# A nanobody against a Paenibacillus rhamnosyl transferase, mutation by mutation

Let's begin with the surface that the nanobody covered. On this rhamnosyl transferase from Paenibacillus, a loop presented two phenylalanines, with a short helix beside it and several basic side chains nearby.

The target sequence: MSKRIVIESNFNTFGFSPHRLTRPWLENRIQIFREFTLKSLLVQTNQDFMAIFKVVPETEKMINEILAKYPRLPKNIMFVTHQEGMERIKTYAGSCENLYLVRMESDDMYHKSYIQQLHDHRPKPGTLVLINQNGYAYDSIHGEMVPMFRKSPPYYVFLYKTSEFTSGYRIKLPGRATHGNVIELPHEILTPRNFVEVIHRYNSIPRTLPVRGRLSKEEQKKVLKEFMG

The starting nanobody: QVQLVESGGGLVQAGGSLRLSCAASGFDFYDSEMAWYRQAPGKQRELVAAIDDDGDTFYADFVKGRFTISRGNAKNTVYLQMNSLSVEDTAVYYCATSIEIGGDEEIYYWGQGTQVTVSS

A model of the two together, with the target as the first chain:
Amino acid sequence: MSKRIVIESNFNTFGFSPHRLTRPWLENRIQIFREFTLKSLLVQTNQDFMAIFKVVPETEKMINEILAKYPRLPKNIMFVTHQEGMERIKTYAGSCENLYLVRMESDDMYHKSYIQQLHDHRPKPGTLVLINQNGYAYDSIHGEMVPMFRKSPPYYVFLYKTSEFTSGYRIKLPGRATHGNVIELPHEILTPRNFVEVIHRYNSIPRTLPVRGRLSKEEQKKVLKEFMG
Amino acid sequence: QVQLVESGGGLVQAGGSLRLSCAASGFDFYDSEMAWYRQAPGKQRELVAAIDDDGDTFYADFVKGRFTISRGNAKNTVYLQMNSLSVEDTAVYYCATSIEIGGDEEIYYWGQGTQVTVSS
């Protein structure tokens, strides 16, 4: 069964705060993206995926100006509007039967083996979503890390038939909630610790990690190498 | 199902303080963006303050340092500390959240509101 893997991220498309439309915010968030998310994508042992980071059309020019200050992104990683993103996905998916649509935050990381795990995956009949419940929380300001478990986390993959996705079909969560209800869909759990949720210098508040369960510095270095190279 | 329940409103003298609370349930509060809006009689609903899941805060210009938004993730509660209140702050205050659905759709949920009345 042929498949394509697409990572889709909402970079500045949602939220209440108008800060997400301003240059200072965008500069800070692009630095964070490059420091964590980009590194985790560059170290993937399998590069057969496309990653789109969706931007509000009104900010597209500004974001491109900011990105131009840095080395060019690989061809498979891009910042685009929703409209351009959908066209890119249609082209990339082509005639492949299956499309895995991976949710990712622009400040978090996936394990270097994650894309390979998705390529190797063979779904049970009826599975609509793959859920990553195990990972780490990383305080990059203070150099602390703990294992993390989330029963219904924002770290999941929707499994589509490509023809249905390109015709406009989208998986809907039960009720009116989003990732908080993903566990209620027909699903499979990916058990490896596949994600790192990052606390960084532009988180302005009080997400301190619990003291109990903190990894040693040696353990932390090993984990970070597996997510960032 | 998503529920947002505001409390802490009431009648207060100008210059006084109130602390509003919003108890949230039916969604993953930890990953949510929360906001306070207000609507005075005859006016459009306007953003007062917002706080995202990373703790980044926003305040409308009229707040002028008088209000503080905060969140208690262990209690699934967002707060608005309101100091130095004036008659212009009289409004119904609403708690709101924004929830992403399916990667590209966002739904907004609102509480029923709590009345804040500032007397001169």

Every structure and outcome here was predicted by computer, with binding judged by a model's score for the interface and never measured. Numbering runs sequentially along each chain, without an antibody scheme. Each design was made from the best one so far, which I'll call the parent.

## Y108K

Tyr108, in the binder's CDR3, lay against target Phe16. With lysine there, the design was superior by the score and became the parent. Lys108 kept that contact, probably through its long hydrocarbon stem, while binder Asp56 lost a backbone hydrogen bond to target Ser204. These contacts didn't explain the gain.

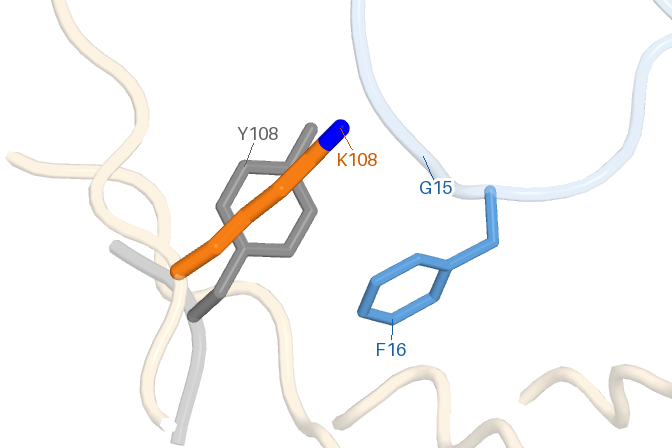
Y108K beside target Gly15 and Phe16, with the old side chain gray, the new one orange and target residues blue. In every panel, a dashed line is a polar contact in that particular model; the description keeps to bonds found in a majority of the models.

## S98E

Ser98 in CDR3 also touched target Phe16. Changing it to glutamate gave a far inferior score. Glu98 reached target Phe14 and Phe16 and hydrogen-bonded to the Gly15 backbone, and binder Glu106 gained a bond to target Asn10. But binder Glu100 let go of target Asn10 and Phe14, and binder Leu47 left Phe16. Perhaps another carboxylate disturbed this already acidic loop.

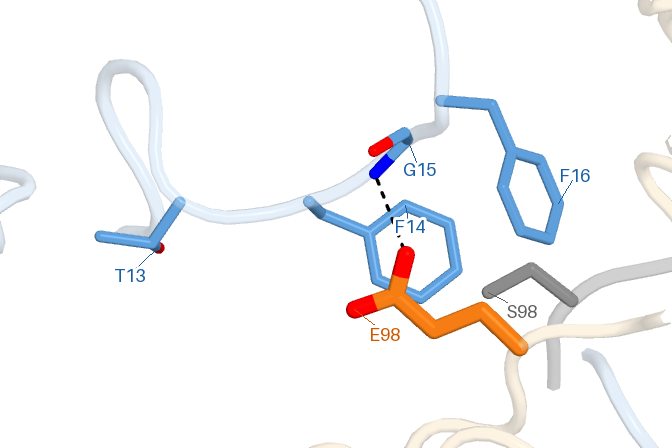
S98E with target Thr13, Phe14, Gly15 and Phe16.

## A35P and F58I

Ala35 in CDR1 rested on target Phe16, and Phe58 in CDR2 covered target Ser17, Pro18 and His19. By the score, this pair was far inferior. The binder could not be placed reliably, so there were no contacts to read. Proline may have strained the backbone, or isoleucine may have replaced the flat ring poorly.

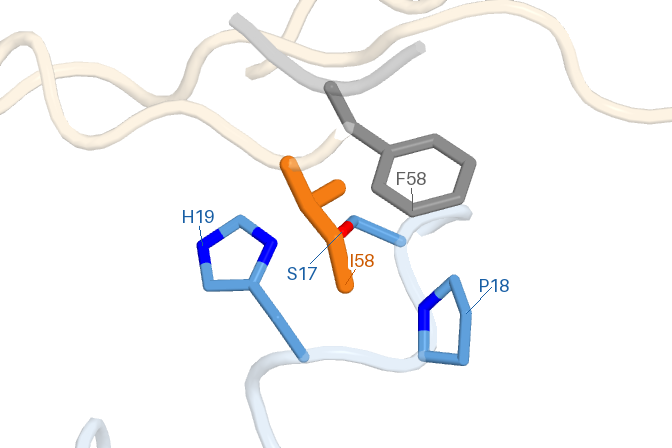
F58I with target Ser17, Pro18 and His19.

## E100R

Glu100 in CDR3 formed a salt bridge with target Arg103, hydrogen-bonded to Asn10 and leaned on Phe14. The charge reversal proved far inferior to the parent and left the binding arrangement uncertain. Most likely, repulsion had replaced the attraction to Arg103.

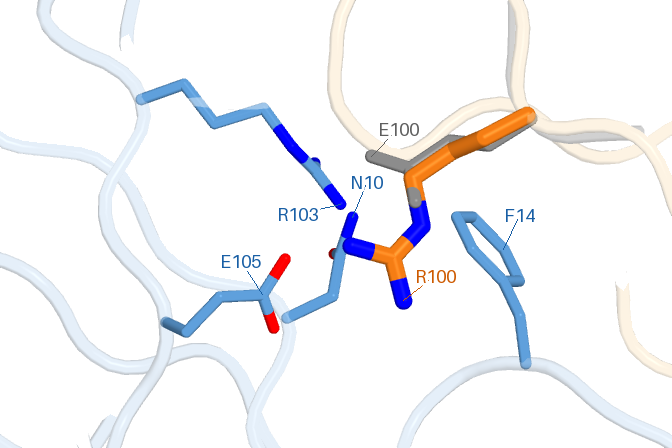
E100R laid onto the parent's pose, with target Asn10, Phe14, Arg103 and Glu105.

## A35Q and D56Y

Here glutamine replaced binder Ala35, against target Phe16, and tyrosine replaced CDR2's Asp56, which grazed target Trp25 and Ser204. The score was far inferior, and no trustworthy complex emerged. Position 35 may need to stay small, although neither mutation there was tested alone.

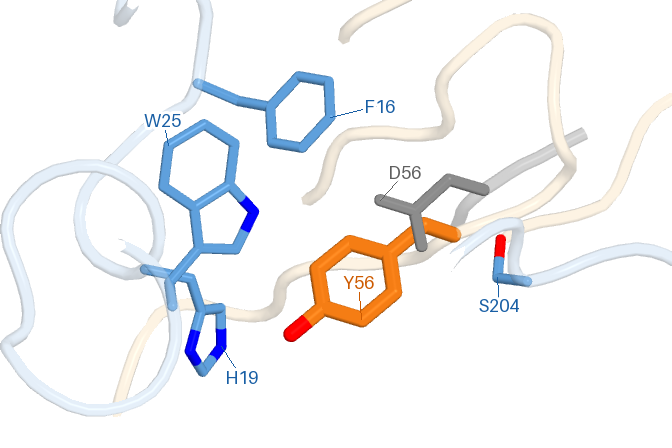
D56Y with target Phe16, His19, Trp25 and Ser204.

## T57N and G102Y

Thr57 in CDR2 brushed target His19, while Gly102 in CDR3 just reached target Phe158, Ile171 and Leu173. This design came out far inferior, again without a dependable placement. The rigid tyrosine ring may have fitted badly, but the asparagine could also have been responsible.

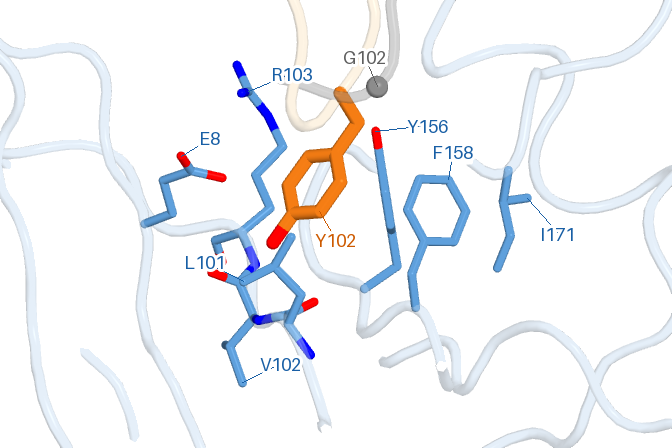
G102Y among target residues including Leu101, Arg103, Tyr156 and Phe158.

## G102M

The same glycine, lightly touching target Phe158, Ile171 and Leu173, next became methionine. The design was far superior by the score, and the mutation was carried forward. Met102 nestled against target Leu101, Arg103, Tyr156 and Phe158, suggesting that a flexible, nonpolar chain filled space that glycine had left empty.

The binder also shifted. Its Gly103 backbone traded hydrogen bonds with target Asn10 and Lys54 for one with Glu8. Binder Phe27 met target Arg176, binder Ser98 met target Phe14, and binder Asp31 lost its salt bridge to target Arg150.

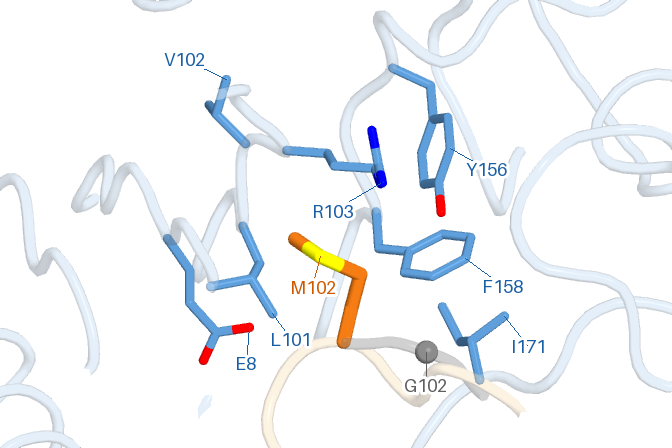
G102M among target residues including Leu101, Arg103, Tyr156 and Phe158.

## S98E and E106P

Binder Ser98 now touched target Phe14 and Phe16, while CDR3's Glu106 touched Phe14 and hydrogen-bonded to the target's Gly15 backbone. Mutating both produced a superior design, which became the parent. Glu98 contacted both rings and took over the Gly15 bond, and Pro106 stayed against Phe14. Binder Phe27 and Leu47 lost target Arg176 and Pro18, respectively.

Recall that S98E alone had been far inferior. Removing Glu106 may have relieved crowding between carboxylates, but proline's stiffness or the shifted pose with Met102 could also have mattered.

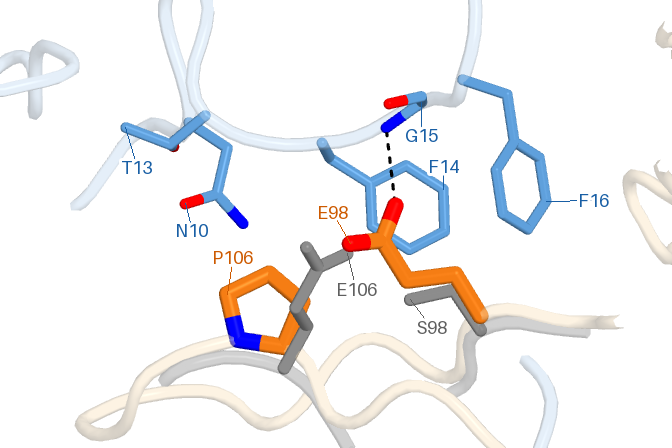
S98E and E106P with target Asn10, Thr13, Phe14, Gly15 and Phe16.

## D54W

Asp54 in CDR2 sat against target Ile205. Tryptophan left the score essentially unchanged, so the parent stayed. Trp54 covered Ile205 and target Arg207, and binder Ile99 picked up target Ala177, but the added contact brought no predicted benefit.

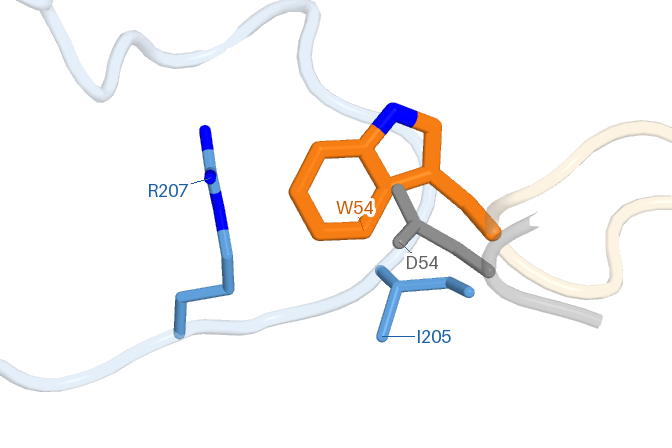
D54W with target Ile205 and Arg207.

## D104L and E105P

In CDR3, the Asp104 backbone hydrogen-bonded to target Lys54, and Glu105 rested on target His82. The double mutation scored about level with the parent and wasn't kept. Both contacts survived, Leu104 added target Arg170, and binder Met102 added target Val102. Apparently neither acidic side chain was essential.

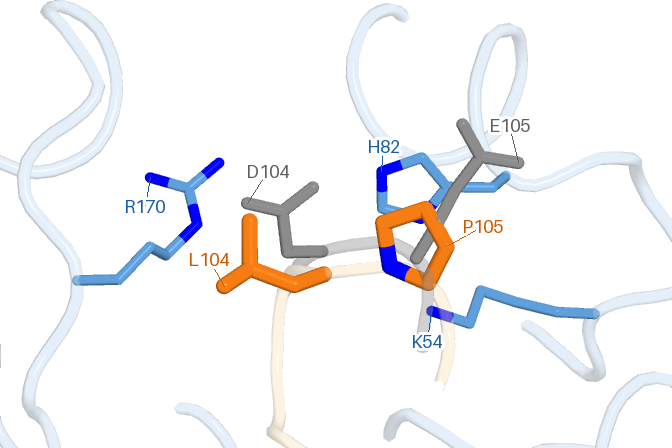
D104L and E105P with target Lys54, His82 and Arg170.

## D54N

Binder Asp54, against target Ile205, then became neutral asparagine. The score was comparable, and the parent was retained. Asn54 still touched Ile205, and binder Ile99 again gained target Ala177. Together with the tryptophan result, this suggested a position tolerant of added bulk or lost charge.

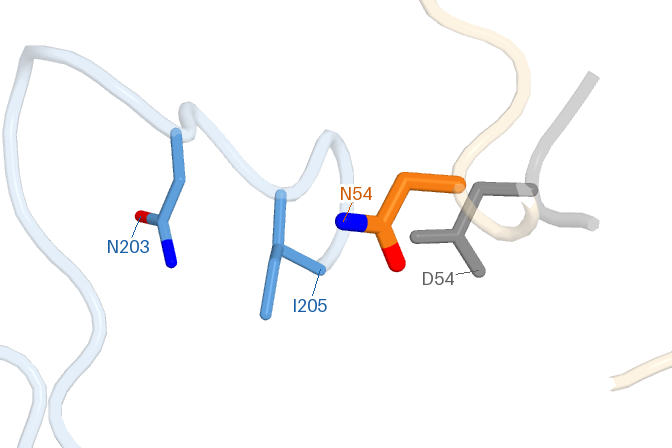
D54N with target Asn203 and Ile205.

## A96M and E98Y

Ala96 in CDR3 lay against target Phe16, while binder Glu98 contacted Phe14, Phe16 and the Gly15 backbone. Enlarging both made the design far inferior by the score. The new residues kept those contacts, Tyr98 also pressed on Gly15, and binder Ala50 reached Phe16. However, binder Glu100 lost its bond to target Asn10, and binder Lys108 left Phe16. Bulk from either mutation may have displaced these neighbors.

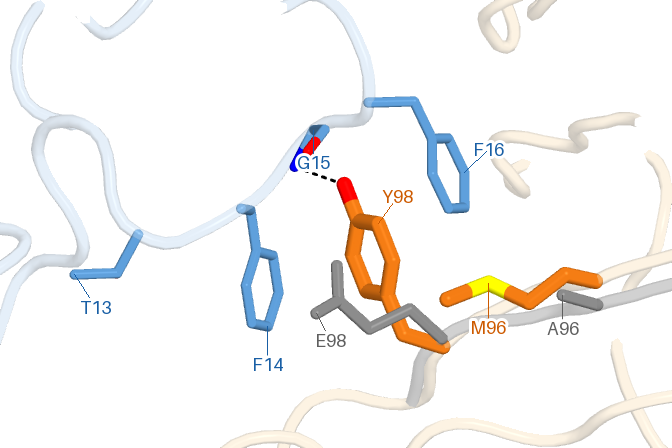
A96M and E98Y with target Thr13, Phe14, Gly15 and Phe16.

## D28S

Asp28 in CDR1 had no consistent contact with the target in this parent. Serine was roughly equivalent by the score and wasn't adopted. It only skimmed target Thr178, so this position probably contributed little.

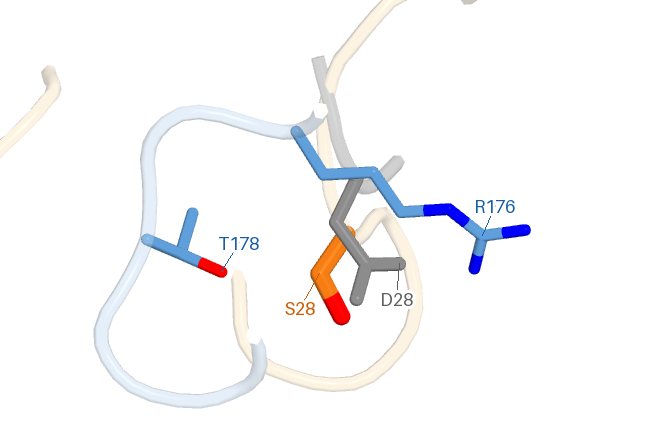
D28S with target Arg176 and Thr178.

## D31H and G103K

Asp31 in CDR1 grazed target Gly180, and the backbone of CDR3's Gly103 hydrogen-bonded to target Glu8 and Arg170. The resulting design was far inferior to its parent. His31 found no stable partner, and Lys103 lost those bonds, merely brushing target Lys54 and Ile171. New contacts from binder Ile99 and Asp104 to target Thr178 and His82 didn't compensate. The loop may have needed glycine's flexibility, though the mutations weren't separated.

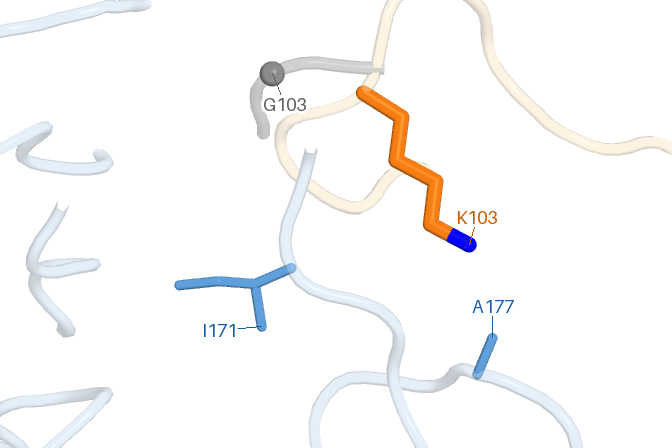
G103K, with the old binder laid onto the new pose, near target Ile171 and Ala177.

## What the predictions favored

The best design carried Y108K, G102M, S98E and E106P. It was far superior to the start by the score, with a confidently predicted interface.

Its sequence: QVQLVESGGGLVQAGGSLRLSCAASGFDFYDSEMAWYRQAPGKQRELVAAIDDDGDTFYADFVKGRFTISRGNAKNTVYLQMNSLSVEDTAVYYCATEIEIMGDEPIKYWGQGTQVTVSS

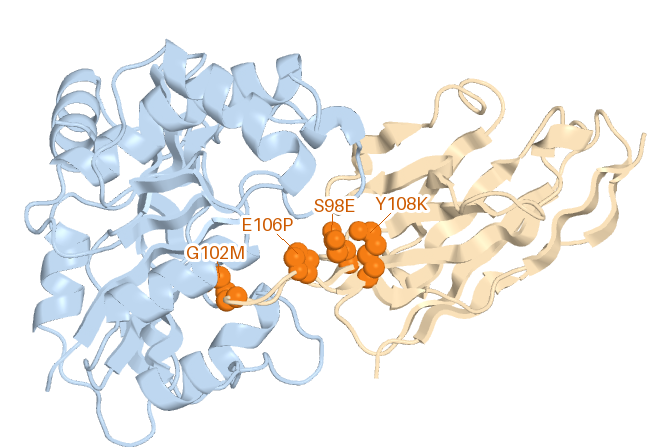
The final complex, with the target pale blue, the binder pale orange and the mutated side chains as orange spheres.

So what did this target want? The predictions favored surrounding its Phe16 with binder Glu33, Ala35, Tyr37, Ala96, Glu98 and Lys108, while aromatic Phe58 covered the neighboring residues. In CDR3, they favored an acid at 100 facing target Arg103, a flexible nonpolar chain at 102 against target Leu101 and Phe158, and glycine at 103 making backbone hydrogen bonds. Glutamate at 98 was favored in company with Pro106 and Met102.

Binder positions 28, 54, 104 and 105 tolerated the changes tried, without gain. The predictions argued against a positive charge at 100. Less directly, through paired mutations, they also argued against replacing Ala35, Phe58 or Gly103, putting tyrosine at 102, or enlarging 96 and 98 together around target Phe16.